# Antibody Fv substitutions against a plasmid stabilization protein

The target is a plasmid stabilization protein from unclassified Ignavibacteria.

Target sequence: MKITILQPAQLEIIEAFEYYEYSTKGLGFQFLNEIDHSINLIKNFSDLWTKLNPKSKIRKCVVKKFPYCIYYSSGTHILTIIAVAHFHREPMYWKERIS

Starting Fv, with its heavy chain (HC) and light chain (LC) each numbered sequentially: VH: EVQLVESGGGLVQPGGSLRLSCAASGFLHFLMILNWVRQAPGKGLEWVGEIRLSRKSYTTHYAESVKGRFTISRDDSKNSLYLQMNSLKTEDTAVYYCARSFRSYPPEGRGYYAKDPWGQGTTVTVSS VL: DIVMTQTPLSLSVTPGQPASISCKSSQSLLDSNGDNLLNWVLQKPGQSPQRLIYEASKRASGVPDRFSGSGSGTDFTLKISRVEAEDVGVYYCMQTLDPLTFGQGTKLEIK

Predicted starting complex, target first:
């Protein structure tokens, strides 16, 4: 299964990494380790997390130890990471990334 | 675990062109400063150039020996790094490696920063 | 560019004996965080280079504890406390401050 991370989601990961690493040396790398772990779980168990609604292909995975969620969709051969969002972001702010 | 695989090497005449590719496994390739490094037969390692991440507008830097002839690009949607080589010379004959920068990040967690960034290399031979 | 100078360029060692390789940089390798951006890389015969030491003194995963790195600023040393047959190859110091540059290499052989 191929993993695609949309460019806005890539930027969100970079911004979070820099925020944590500026705050405390090494914390940004802990964040990246938890992101990597979550993406591996999603890759291996893509149906494990709850859909946003019954008709949506989009699911949400809560990142361990950090206040972030990964929003993703799973196709036949492609897993798409749509957003990496802080808990306090407005719901569905990423909806225009998919259409 | 990150793996880097170079391809596109071959035999080419002086003045010719060749495009090398480097495919990365792993999900966070877009966070990396990526490098091309080469090794001529019987010689040491020589840095060819680098490309930085999208947040740095993909800025590139090159060794003087290749500036103006080689162009580095990346496609983070395909986890790929490219080296376009034009106006090739016999002194460009080498094994070409893609590599990650060893800039200081605390890499001791398990994950993609803690492993070897070197691929297996692809051979370019420039001769008449 | 930061010039890296290695000594010696060749080393022949009896198994079980220590080995030491020096690397000097043309300017300080300390970054703004106080970390030394100096790596040691081993290229075994017929293989791709592999990282031994990063940040001057930290061993990469899977590297035996007989390898140790030391130094700061412009002067760095790699030590092998007891050389084994599997340690043969070419050792490079490499800086990652900007841009990536290498020493000339030190060929280690067993006599």

Every structure and every effect on binding described here is computed rather than measured.

## Trial 1

Is the HC F30E variant predicted to be a weaker or stronger partner for the target?

Result: Weaker, by prediction. In the starting design, which is the first template, HC F30 in CDR-H1 rests against target Q10, I13 and I14. With glutamate there, the complex cannot be placed reliably. A charged group is probably a poor replacement for a ring covering isoleucines, and the template is unchanged.

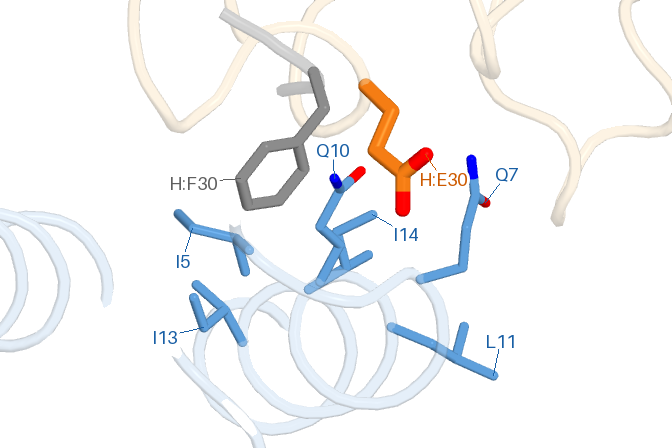
HC F30E, with the old side chain in gray, the new one in orange, and target I5, Q7, Q10, L11, I13 and I14 in blue. The close-ups each come from a single predicted structure, whose polar contacts are dashed; only those that persist from model to model count as bonds in the text.

## Trial 2

If you tried HC L31F in the binder, what outcome for binding would you anticipate?

Result: A predicted decline. HC L31, also in CDR-H1, lies against target I14 and L32, while the phenylalanine variant has no dependable binding geometry. Both side chains are hydrophobic, so the likely problem is the size or shape of the ring. The template keeps leucine.

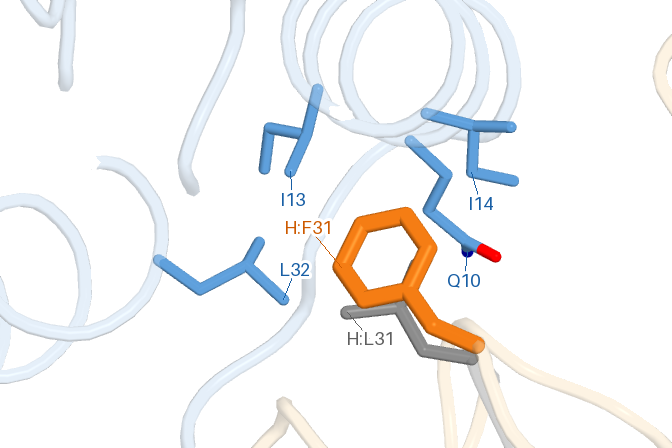
HC L31F beside target Q10, I13, I14 and L32.

## Trial 3

Is the HC F27T/L31Y/Y105W variant predicted to be the better binder here?

Result: No, predicted worse. In the template, HC F27 in CDR-H1 meets target I3, I39 and N40, HC L31 meets target I14 and L32, and HC Y105 in CDR-H3 meets target F17. The variant's contacts are uncertain, and it is dropped. Another ring at HC position 31 may crowd the site, but the substitutions cannot be judged separately.

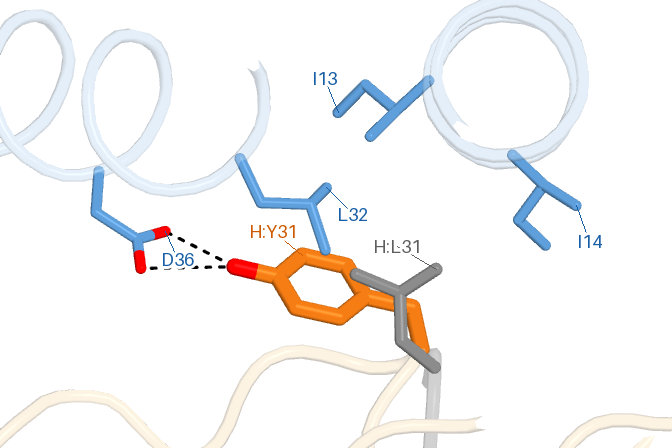
HC L31Y beside target I13, I14, L32 and D36.

## Trial 4

Should the HC P106N variant be a weaker or stronger partner for the target?

Result: Apparently neither, as computed binding is about the same. HC P106 in CDR-H3 has no consistent contact with the target, and asparagine only grazes target Y22. In this template the position seems too peripheral for a polar amide to add much. Proline stays.

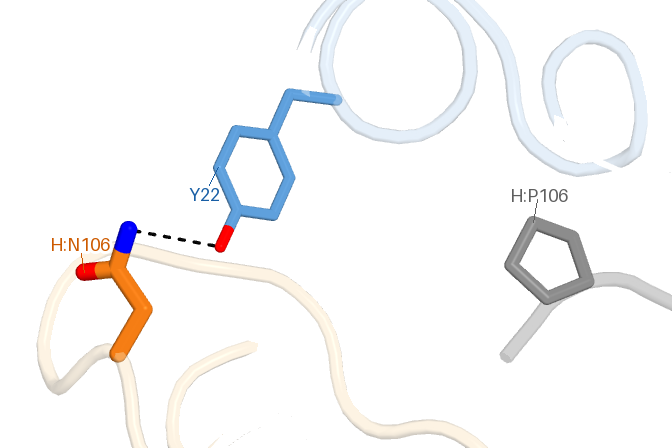
HC P106N near target Y22, with the old binder laid onto the new pose.

## Trial 5

What outcome for binding would you anticipate from HC F27L?

Result: Essentially no predicted change. Leucine preserves the contacts that HC F27 makes with target I3 and I39, giving up the one with target N40. A smaller hydrophobic side chain appears sufficient for these isoleucines, with no particular need for a ring. With nothing gained, the template retains phenylalanine.

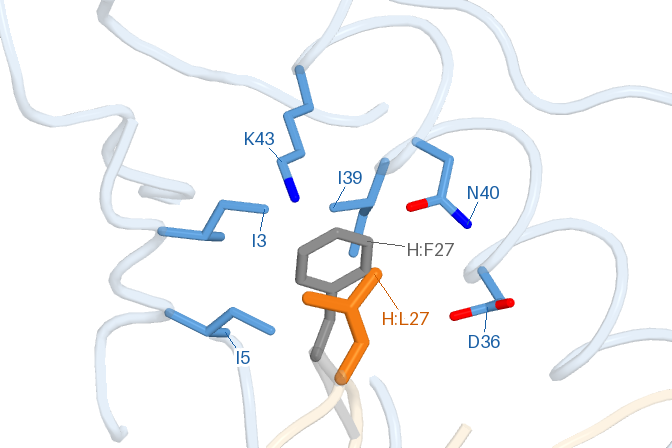
HC F27L among target I3, I5, D36, I39, N40 and K43.

## Trial 6

Is the HC G111A variant predicted to bind better than the template?

Result: No, predicted worse. HC G111 in CDR-H3 does not steadily touch the target, and the alanine variant yields no trustworthy arrangement, so contacts do not explain the loss. Glycine allows backbone angles that other residues disfavor, and the loop may need that freedom. It stays in the template.

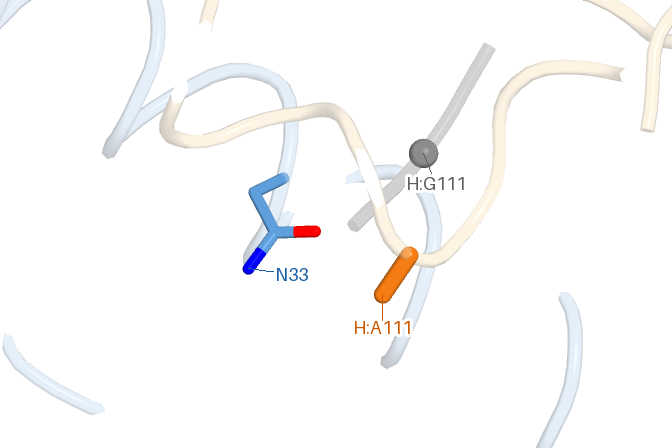
HC G111A near target N33.

## Trial 7

Is the HC L31V/F102S/Y112E variant expected to be a weaker or stronger partner?

Result: Stronger, the prediction suggests. HC V31 keeps leucine's contact with target L32 but no longer reaches target I14. HC positions 102 and 112, in CDR-H3, have no steady target contact before or after trading their rings for polar side chains.

The binder also shifts on the target. HC L28 in CDR-H1 now meets target I35 and D36, HC L53 in CDR-H2 meets target I14, and HC Y105 leaves target F17. The smaller valine may let the loops settle differently, although no single substitution can be credited. All three enter the new template.

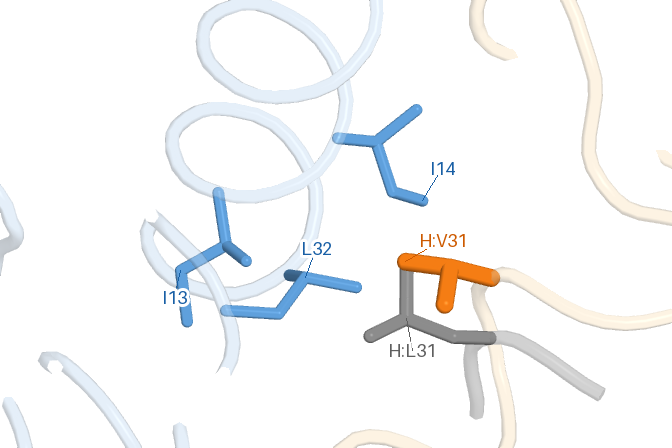
HC L31V beside target I13, I14 and L32.

## Trial 8

If you tried HC F30R/Y58F/P107E, what outcome for binding would you anticipate?

Result: A large predicted decline. In the template, HC F30 nestles among target I5, Q10, I13 and I14, HC Y58 in CDR-H2 brushes target Q7, and HC P107 in CDR-H3 sits on target G26. The variant cannot be positioned with confidence and is discarded. A charge in the largely nonpolar site of HC F30 is a plausible cause, as in trial 1, but the other substitutions may contribute.

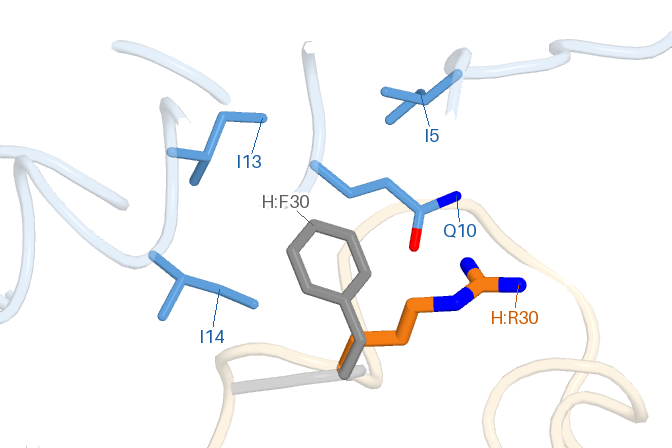
HC F30R among target I5, Q10, I13 and I14.

## Trial 9

Is the HC P106R variant predicted to be the better binder here?

Result: No, predicted worse. Unlike in trial 4, HC P106 now lies against target F29. Arginine instead lies along target K25, bringing positive charges together, and HC P107 loses its contact with target G26. Repulsion and lost nonpolar packing probably both count against it. The template keeps proline.

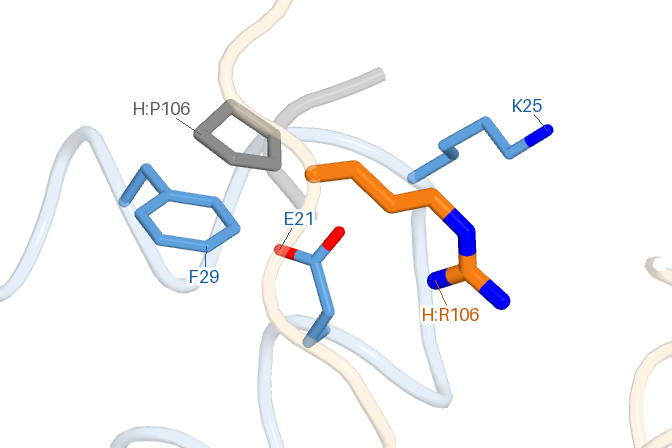
HC P106R near target E21, K25 and F29, with the old binder laid onto the new pose.

## Trial 10

Is the HC P107S variant modelled as a weaker or stronger partner for the target?

Result: Stronger, according to the model. HC P107 sits against target G26, whereas serine only skims target K25 and G26. These lighter contacts do not explain the gain. Removing proline's backbone constraint may help CDR-H3 fit, or a small polar group may suit this edge of the interface. HC P107S joins the template.

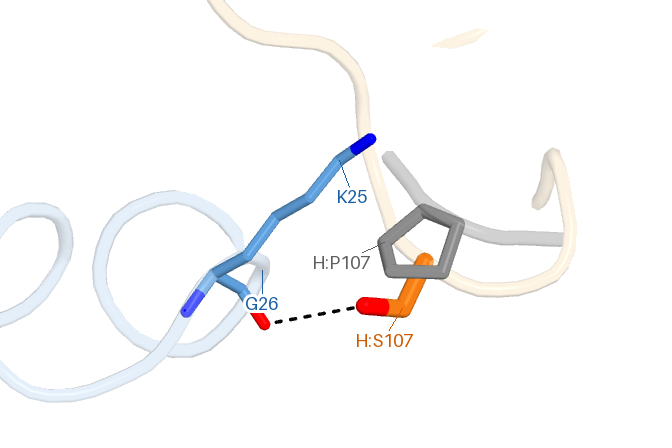
HC P107S beside target K25 and G26.

## Trial 11

If you made HC Y113Q in the binder, what would you expect for binding?

Result: A steep predicted decline. HC Y113 in CDR-H3 presses against target F29 and L32 and hydrogen-bonds to target D36, while glutamine holds no steady contact. The binder shifts, breaking the hydrogen bond from HC S104 to target E21, the packing of HC P106 against target F29, and the salt bridge from LC D35 to target K25.

HC R103 gains a salt bridge with target E21 and contact with target F29, but comes close to the like charge of target K25. Tyrosine seems to anchor the loop by offering both a ring and a hydroxyl, and it is retained.

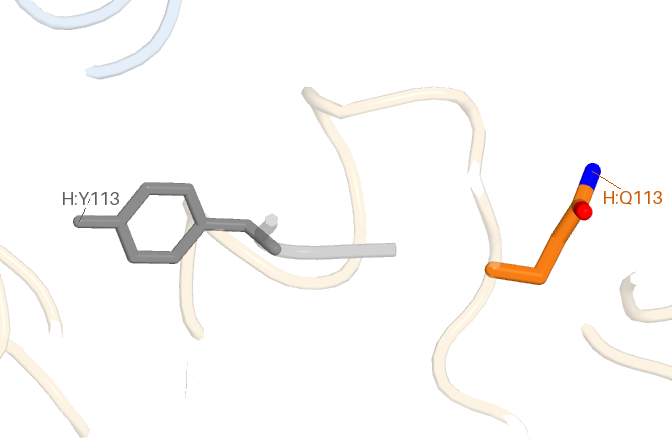
HC Y113Q, with the old binder laid onto the new pose and no target residue close enough to be drawn.

## Trial 12

Is the HC Y105V variant predicted to outdo the template as a binder?

Result: No, predicted far worse. HC Y105 makes only glancing contact with target K25 and F29, and valine keeps just the touch on K25. So small a difference hardly accounts for so large a loss. The tyrosine may support the shape of CDR-H3 in a way that a short, branched side chain cannot. The template is unchanged.

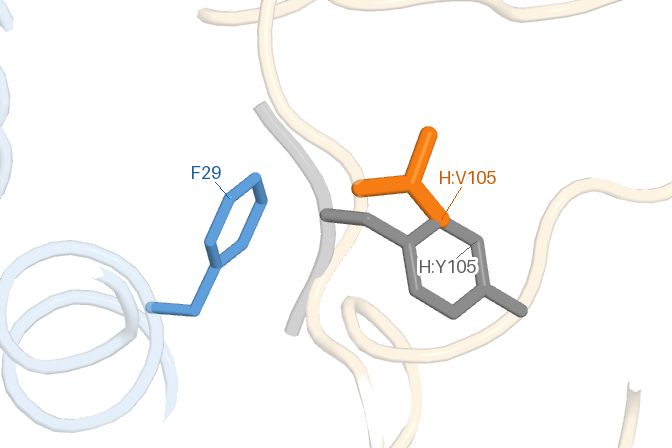
HC Y105V near target F29.

## Trial 13

Should the HC R55A variant be a weaker or stronger partner for the target?

Result: Much weaker, by prediction. HC R55 in CDR-H2 lies along target I14 and E18 and forms salt bridges with target E15 and E18. Alanine keeps none of this, and the hydrogen bond from HC S104 to target E21 also disappears. This acidic stretch of helix appears to favor a long, positive side chain, and arginine stays.

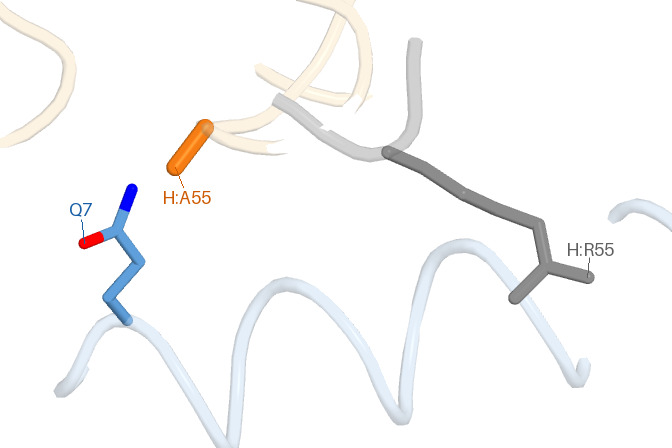
HC R55A with target Q7, the old binder laid onto the new pose.

## Trial 14

What outcome for binding would you anticipate from HC L28H/S104K/E112K?

Result: A large predicted decline. In the template, HC L28 contacts target I35 and D36, while HC S104 in CDR-H3 hydrogen-bonds to target E21 and fits against target E21 and F29. HC E112 now lies near the like charge of target D36.

Lysines might seem suited to these acidic neighbors, yet the variant has no reliable placement and is set aside. Lost leucine packing or crowding at the serine site could outweigh any attraction, though the effects are not separable.

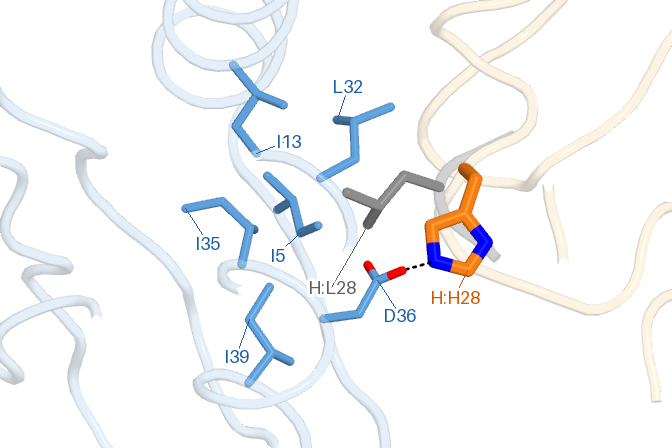
HC L28H among target I5, I13, L32, I35, D36 and I39.

## Trial 15

Is the HC Y105I variant predicted to be the better binder here?

Result: No, predicted worse. Like valine, isoleucine brushes target K25 and loses tyrosine's light touch on target F29, although the decline is less severe. Again the contacts explain little. Both replacements branch near the backbone and lack a ring, and either feature might unsettle the loop. Tyrosine remains.

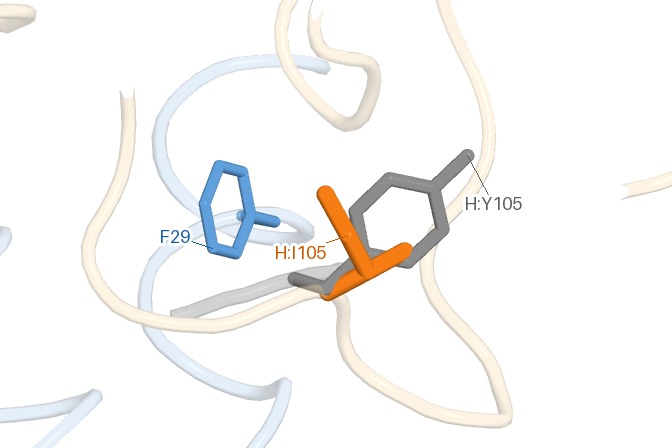
HC Y105I near target F29.

## Trial 16

Is the HC L53N variant expected to be a weaker or stronger partner for the target?

Result: Stronger, as computed. Asparagine rests against target I14, as leucine does, while nearby HC K56 gains a salt bridge with target E18. The benefit may therefore be indirect, with a polar residue helping CDR-H2 present its lysine to the acidic helix. HC L53N is carried forward.

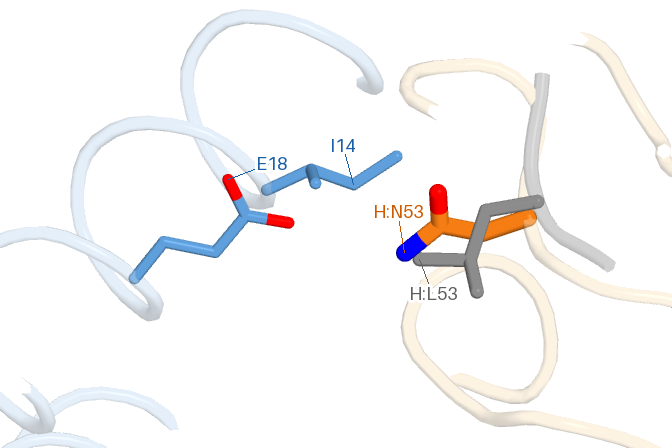
HC L53N beside target I14 and E18.

## The final design

The best design carries HC L31V/L53N/F102S/P107S/Y112E with an unchanged LC. It is predicted to bind far better than the starting Fv, and its interface is modelled with confidence.

Final sequence: VH: EVQLVESGGGLVQPGGSLRLSCAASGFLHFVMILNWVRQAPGKGLEWVGEIRNSRKSYTTHYAESVKGRFTISRDDSKNSLYLQMNSLKTEDTAVYYCARSSRSYPSEGRGEYAKDPWGQGTTVTVSS VL: DIVMTQTPLSLSVTPGQPASISCKSSQSLLDSNGDNLLNWVLQKPGQSPQRLIYEASKRASGVPDRFSGSGSGTDFTLKISRVEAEDVGVYYCMQTLDPLTFGQGTKLEIK

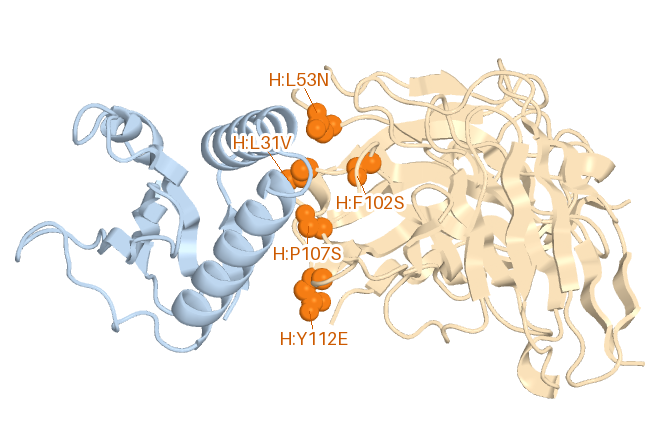
The whole final complex, with the target in pale blue, the binder in pale orange, and side chains that differ from the start as orange spheres.

## What this target wants from a binder

The predictions favor nonpolar CDR-H1 side chains over the target's hydrophobic surface. HC F30 supplies a ring for target I5, Q10, I13 and I14, HC L28 covers target L32, I35 and D36, and the compact HC V31 meets target F17 and L32.

In CDR-H3, they favor HC Y113, which packs against target F29 and L32 and hydrogen-bonds to target D36. The small HC S104 hydrogen-bonds to target E21, and HC P106 rests on target F29. Tyrosine at HC position 105 and serine at HC position 107 are preferred despite little direct contact.

Complementary charges complete the modelled interface. HC R55 and K56 pair with target E18, with asparagine favored over leucine nearby at HC position 53, while LC D35 and E55 pair with target K25.

The predictions argue against a charge at HC position 30, a ring at HC position 31, and a positive side chain at HC position 106 beside target K25. They also disfavor alanine in place of HC G111, valine or isoleucine in place of HC Y105, and losing the long cation of HC R55 or the ring and hydroxyl of HC Y113.